Student: How does a nanobody grip a patch that mixes proline and tryptophan rings with an acidic side chain and exposed backbone? The target is a DUF2769 domain-containing protein from Myxococcales.

Target sequence: MAKVEFTLENIKRCQCGSCPVYLSSACAKGKNASIDWSSGKLPPAKVIEGIYCAEAVGKSRCDDLDSTLSCNCPTCPVWEECGLNETHYCIRGAAK

Starting nanobody: EVQLVESGGGLVQAGGSLRLSCVASGIIISDRAMAWYRQPPGNERDWVATIKGDALFYADSVKGRFTVSRDNAKNTLYLQMNSLEPEDTATYYCWDVRDMIWGQGTLVTVSS

The two are predicted to dock like this:
Amino acid sequence: MAKVEFTLENIKRCQCGSCPVYLSSACAKGKNASIDWSSGKLPPAKVIEGIYCAEAVGKSRCDDLDSTLSCNCPTCPVWEECGLNETHYCIRGAAK
Amino acid sequence: EVQLVESGGGLVQAGGSLRLSCVASGIIISDRAMAWYRQPPGNERDWVATIKGDALFYADSVKGRFTVSRDNAKNTLYLQMNSLEPEDTATYYCWDVRDMIWGQGTLVTVSS
């Protein structure tokens, strides 16, 4: 099992921001909209919605994610590189 | 330079079958995850299927009807589409998951 690192590079490549599950959540979109990305600093793991497969982040605390929708993990380079083969980490928790 | 070139699209009657090909150069498709997307007219691109090693992943809308596969000797990704429906009408693209590179697309039209 490969560890998913919580880094700006991996956040940038993460496909969760365009995922139907994420897009179904007003809560998750609202949390990310409050993040100041212009600073260039890595935001605290507790405030970000996305890269849920990373242990530092884990599952979303939002309760309005529609888990019946398709997951983008099979299209994600972070998922591919770390040897992951599960989906919906946003509701299941971080990759083990 | 990486290039992905799709082919095999065309017009097909509902209930019919079609096989798409994606020929890759500049990469070896067997050492990474490769995917198919489709873009219906006037809509965003939707994920269809991914192959990674022996593992196959499908969107719910195509499960049981579509099969993703590859031929390593030809460095070619395939999408076998059976029981086609008018809703399957779209431009189909291959996607290199590792390098985030799109192919050119091939149009599939399913008529009723």
């Amino acid at each position: 099992m490969a560890k998913v690192e919580f880094t700006l590079e991996n956040i940038k490549r993460c496909q969760c921001g365009s995922c139907p599950v994420y897009l179904s959540s007003a809560c998750a979109k609202g949390k990310n909209a409050s993040i100041d990305w212009s600073s260039g600093k890595l935001p605290p793991a507790k405030v970000i919605e996305g890269i849920y497969c990373a242990e530092a982040v884990g599952k979303s605390r939002c309760d309005d994610l529609d888990s019946t929708l398709s997951c983008n993990c099979p299209t994600c380079p972070v998922w591919e590189e770390c040897g992951l083969n599960e989906t919906h980490y946003c509701i299941r928790g971080a990759a083990k | 330079e990486v290039q992905l070139v799709e082919s095999g699209g065309g017009l097909v009657q509902a209930g019919g079958s079609l096989r798409l090909s994606c020929v890759a150069s500049g990469i070896i498709i067997s050492d990474r995850a490769m995917a198919w997307y489709r873009q219906p007219p006037g809509n965003e691109r939707d994920w269809v299927a991914t192959i990674k090693g022996d593992a196959l992943f499908y969107a719910d809308s195509v499960k049981g009807r579509f099969t993703v596969s590859r031929d390593n000797a030809k460095n070619t990704l395939y999408l076998q589409m059976n029981s086609l429906e008018p809703e399957d009408t779209a431009t189909y693209y291959c996607w290199d998951v590792r390098d985030m590179i799109w192919g050119q697309g091939t149009l599939v039209t399913v008529s009723s």

Tutor: It must cover the rings while giving the polar groups partners. Initially, the binder's framework Tyr37 and Trp47 meet target Thr75, CDR2 lies against target Pro74 and Trp79, and all three CDRs reach target Glu80. Numbering is sequential along each chain, not an antibody scheme. All structures and binding effects here come from computation, not experiment.

Student: Each variant edits the parent, the best binder so far. What do K52F and F57L do in CDR2?

Tutor: They bring a large predicted loss, with no reliable pose. Lys52 hydrogen-bonds to the backbone of target Glu80 and Leu84, which phenylalanine cannot do. Leucine also offers less surface than Phe57 to target Pro74 and Trp79. Either could matter.

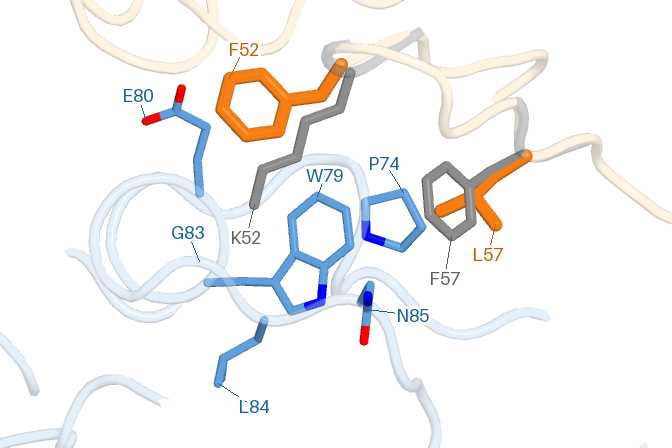
K52F and F57L overlaid on the parent's pose near target Pro74, Trp79 and Glu80, with old side chains gray, new ones orange and target residues blue. Only one of the repeated predictions is pictured each time, with dashes for its possible hydrogen bonds; the discussion ignores those that don't recur across predictions.

Student: And V97L with R98P, in CDR3?

Tutor: The variant scores far below the parent and has no dependable placement. Val97 nestles against target Thr75, Cys76 and Glu80, where leucine may fit poorly. Proline removes Arg98's salt bridge to that glutamate and constrains the loop.

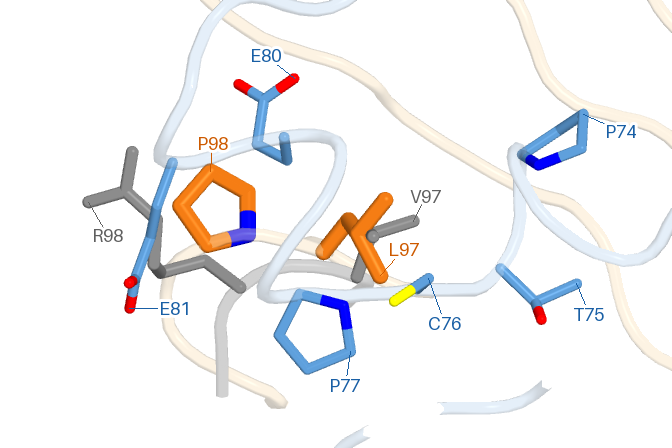
V97L and R98P beside target Thr75, Cys76 and Glu80.

Student: What about A59L and R98F?

Tutor: They are predicted to diminish binding sharply, leaving the pose uncertain. Ala59 in CDR2 only grazes target Ser70, while phenylalanine puts an uncharged ring in place of Glu80's salt-bridge partner. Their effects cannot be separated.

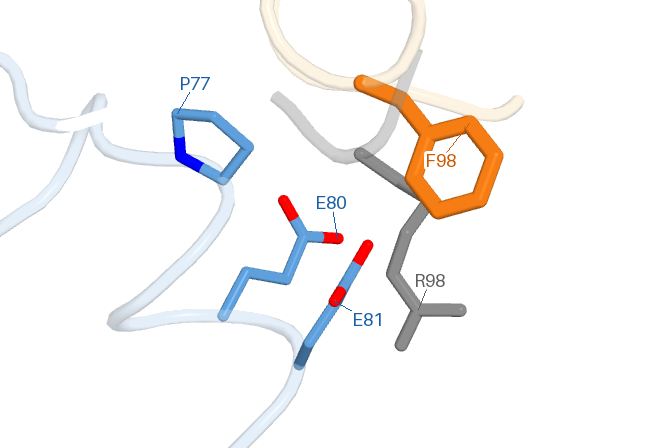
R98F near target Pro77 and Glu80.

Student: F57T with R98I?

Tutor: Another large predicted loss, without a trustworthy pose. The ring against target Trp79 and the charge beside target Glu80 disappear together, and both may contribute.

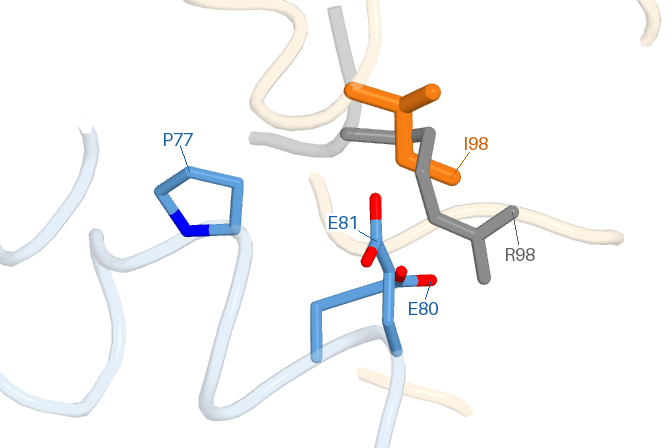
R98I overlaid on the parent's pose near target Pro77 and Glu80.

Student: How do T50N and V97T fare?

Tutor: They underperform badly in silico, and docking is unresolved. Thr50 in CDR2 both touches target Pro74 and hydrogen-bonds to its backbone, a geometry asparagine may miss. Threonine resembles Val97 in shape but brings a hydroxyl that may lack a partner.

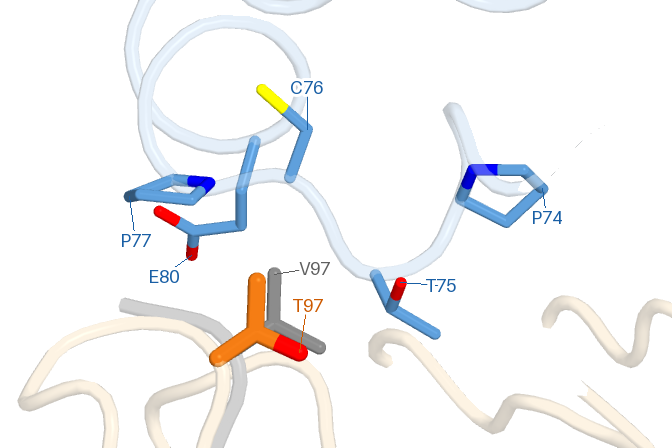
V97T beside target Thr75, Cys76 and Glu80.

Student: Suppose the basic residues swap, with K52R and R98K?

Tutor: That is predicted to boost binding, and this variant becomes the parent. Arg52 keeps the contact with target Trp79 and the backbone bond to Leu84, and trades the Glu80 contacts for a hydrogen bond to Asn85. Its broad guanidinium plausibly suits this polar loop. Lys98 only brushes target Glu80, so the original salt bridge is dispensable here. Elsewhere, binder Met100 gains contact with target Arg13, while Phe57 leaves Pro74.

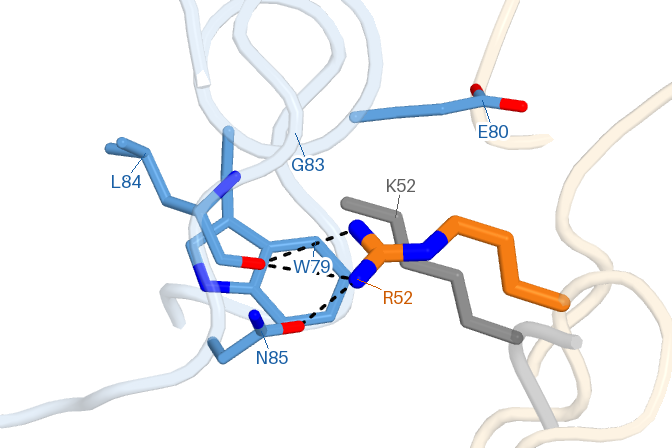
K52R among target Trp79, Glu80, Leu84 and Asn85.

Student: What does A33Q do in CDR1?

Tutor: It scores below the parent. Glutamine reaches target Trp79, but Ala33's backbone hydrogen bond to target Glu80 goes, as does Arg52's bond to Asn85. Despite new backbone bonds from binder Trp47, the longer side chain seems to disturb a close fit.

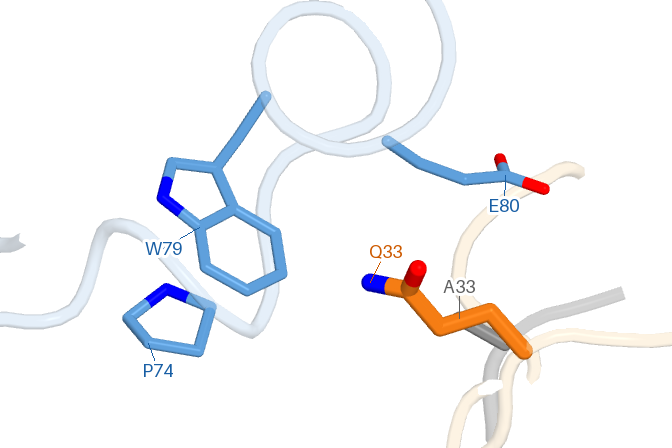
A33Q near target Trp79 and Glu80.

Student: And A55K, F57K and M100R together?

Tutor: The predicted loss is large, with no credible pose. Ala55 in CDR2 has no stable contact to lose, but Phe57's ring leaves target Trp79. In CDR3, arginine replaces a methionine lying against target Pro77 and Arg13, possibly repelling the latter.

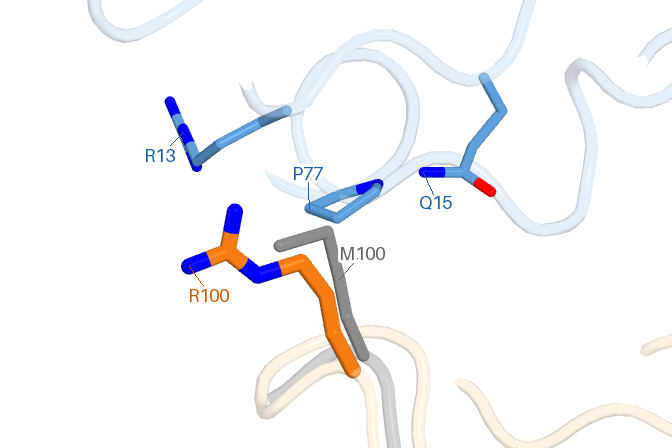
M100R near target Arg13, Gln15 and Pro77.

Student: What about A55K with F57W and A59P?

Tutor: This variant outperforms the parent in silico, and all three edits carry forward. Where Phe57 meets target Trp79, Trp57 also covers Pro74 and hydrogen-bonds to the Asn85 backbone. An indole offers both a broad face and an NH donor, making it a plausible contributor, though no edit is isolated. Lys55 and Pro59 only skim target Asn85 and Ser70, respectively, and Arg52 gains a salt bridge to Glu80.

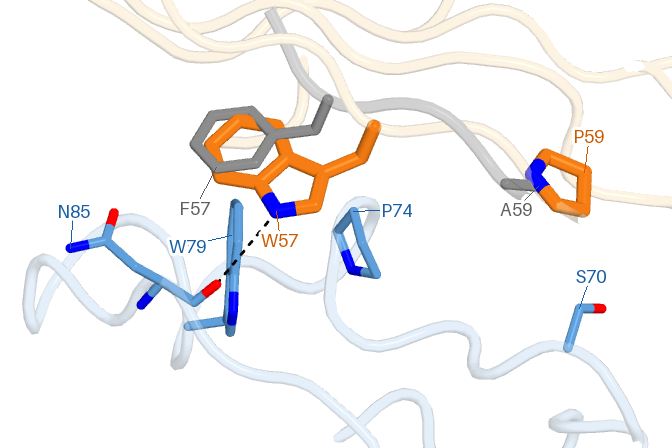
F57W and A59P near target Ser70, Pro74, Trp79 and Asn85.

Student: How about R32Y, R52K and V97S?

Tutor: They score far below the parent, with no settled pose. Arg32 in CDR1 is peripheral, but lysine may not reproduce Arg52's bonds to target Glu80, Leu84 and Asn85, and serine gives up Val97's nonpolar bulk. The starting design docks with Lys52, so lysine is not inherently incompatible.

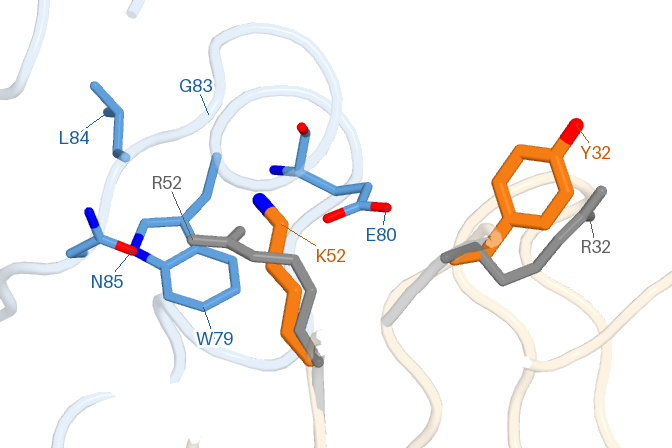
R52K and R32Y overlaid on the parent's pose near target Trp79, Glu80 and Asn85.

Student: R32K with T50A?

Tutor: The pair is predicted to diminish binding. Lys32 loses a faint contact with target Glu80. Ala50 still touches target Pro74 but has no hydroxyl to bond with its backbone, and Trp57's bond to target Asn85 also vanishes. Thr50 may help hold its neighbours in place.

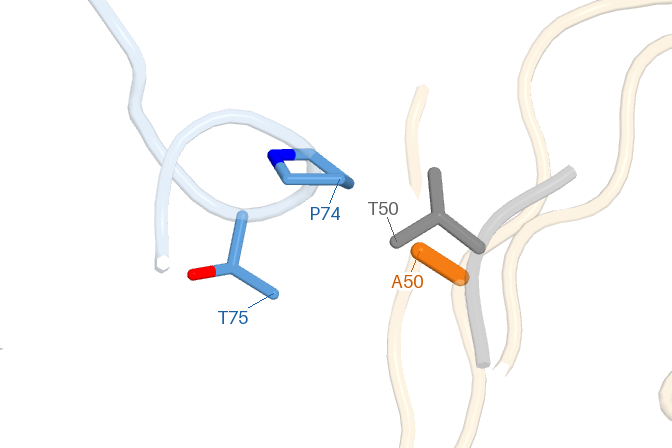
T50A beside target Pro74 and Thr75.

Student: What happens with D31P in CDR1 and P59G?

Tutor: They underperform in silico. The two positions still only graze target Glu80 and Ser70, respectively. Binder Asp60 gains a backbone bond to Ser70, but Trp57 loses its bond to Asn85. Glycine may loosen CDR2, though the direct contacts explain little.

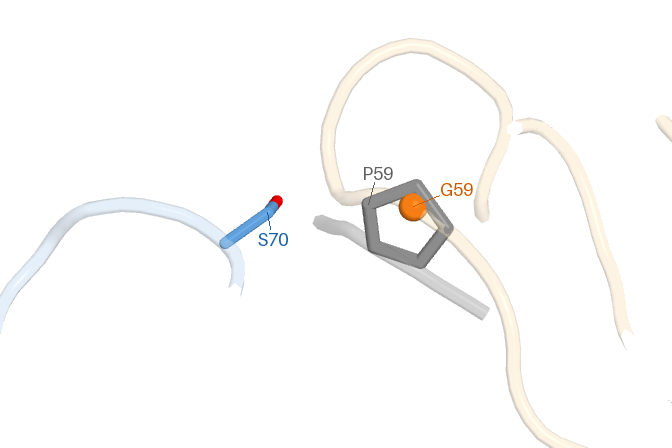
P59G near target Ser70.

Student: And D31E, A33G and K98P?

Tutor: They give a large predicted loss. Glu31 drifts from target Glu80, while Gly33 keeps its backbone bond to that residue but loses alanine's snug contact. Pro98 rests against Glu80, and Arg52's salt bridge goes. Altered loop shape could contribute.

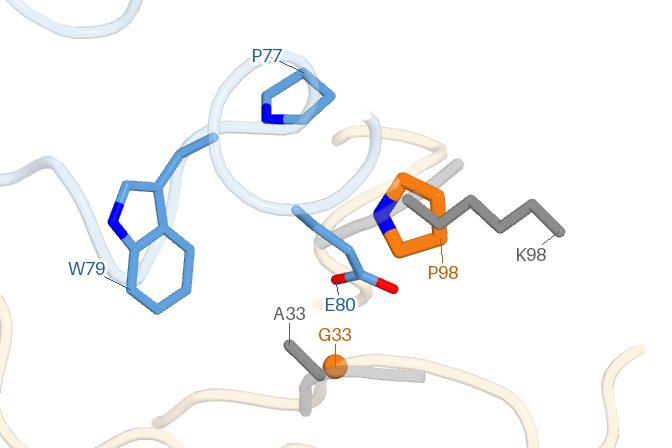
A33G and K98P near target Pro77, Trp79 and Glu80.

Student: What of R52S and P59V?

Tutor: Binding is predicted to diminish greatly, and no pose is convincing. Serine is probably too short to span target Trp79, Leu84 and Asn85 as Arg52 does. Valine also removes proline's backbone restraint.

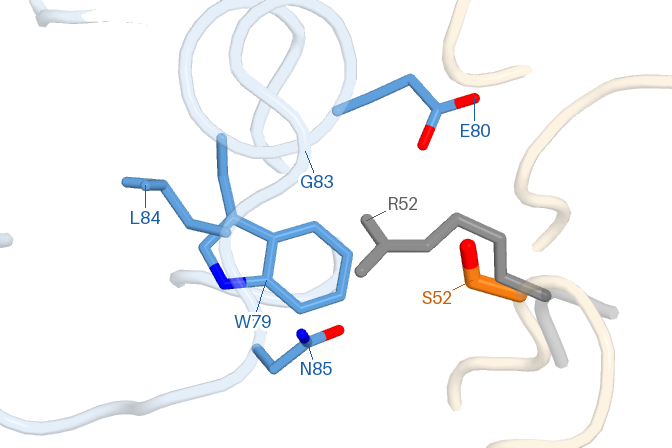
R52S overlaid on the parent's pose near target Trp79, Leu84 and Asn85.

Student: R32P with R52L?

Tutor: This variant scores far below the parent and cannot be placed reliably. Leucine might cover target Trp79, but its side chain cannot donate Arg52's hydrogen bonds. Proline could also distort CDR1 next to Ala33.

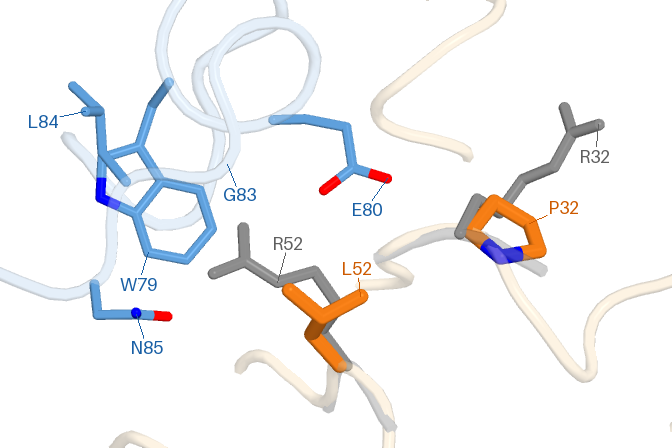
R52L and R32P overlaid on the parent's pose near target Trp79, Glu80 and Leu84.

Student: And R32H alone?

Tutor: It yields a predicted gain and becomes the parent. Like arginine, His32 merely brushes target Glu80, so the benefit appears indirect. Arg52 loses its salt bridge but meets target Gly83, Val97 reaches target Pro77, and Lys98's backbone hydrogen-bonds to Glu80. The loops may settle more closely around the site.

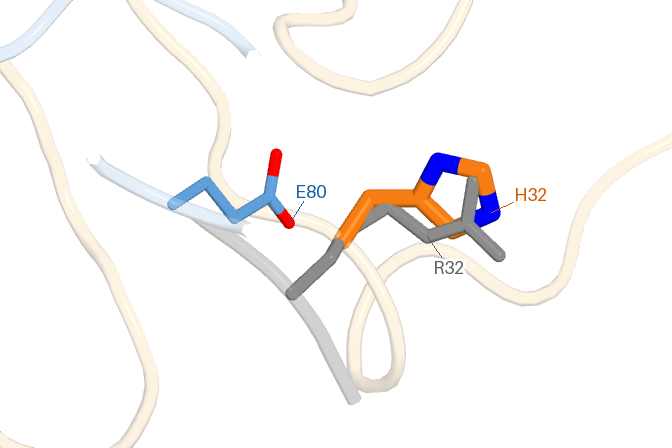
R32H near target Glu80.

Student: What does M100S do?

Tutor: It underperforms in silico. Met100 lies against target Arg13 and Pro77, whereas serine hardly reaches the proline. A long, nonpolar side chain apparently covers this edge better.

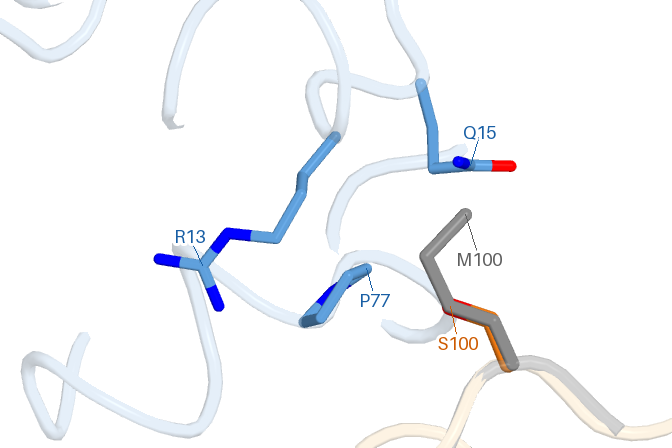
M100S near target Arg13 and Pro77.

Student: And W57N?

Tutor: The predicted loss is large. Asn57 still touches target Pro74 but loses Trp79 and the bond to the Asn85 backbone. This lone edit suggests that hydrogen-bonding ability is insufficient without the indole's reach and surface.

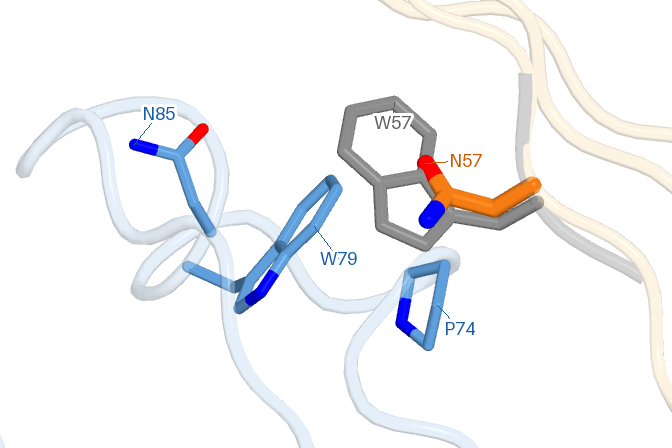
W57N near target Pro74, Trp79 and Asn85.

Student: Which design comes out best overall?

Tutor: The one carrying R32H, K52R, A55K, F57W, A59P and R98K. It scores far above the start, with a confidently modelled interface.

Final sequence: EVQLVESGGGLVQAGGSLRLSCVASGIIISDHAMAWYRQPPGNERDWVATIRGDKLWYPDSVKGRFTVSRDNAKNTLYLQMNSLEPEDTATYYCWDVKDMIWGQGTLVTVSS

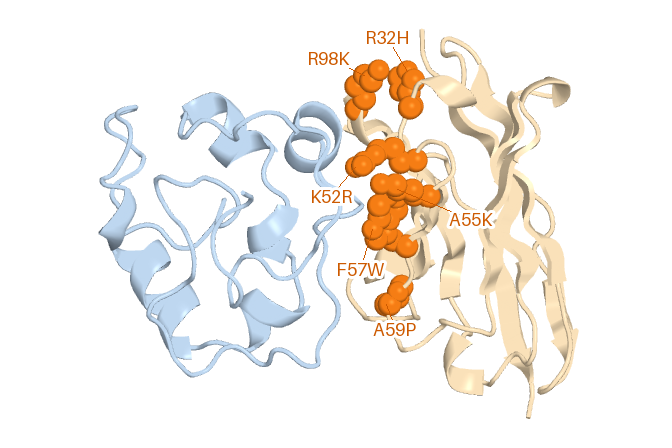
The final complex, with the target pale blue, the binder pale orange and side chains that differ from the start as orange spheres.

Student: So what does this target want from a binder?

Tutor: The predictions favor broad side chains that also donate hydrogen bonds: Trp57 across target Pro74 and Trp79, and Arg52 against Trp79, both bonding to the Leu84–Asn85 loop, which Lys55 also reaches. They retain Thr50's hydroxyl at the target Pro74 backbone, and the aromatic Tyr37, Trp47 and Trp95 around target Thr75, although those aromatics are never varied.

Near target Glu80, they favor a small Ala33, a compact nonpolar Val97, histidine at 32 and backbone hydrogen bonds, with no salt bridge required. Met100 covers target Arg13 and Pro77. They disfavor glutamine at 33, small polar residues at 57 or 100 and, judging only from combined edits, short or nonpolar replacements at 52.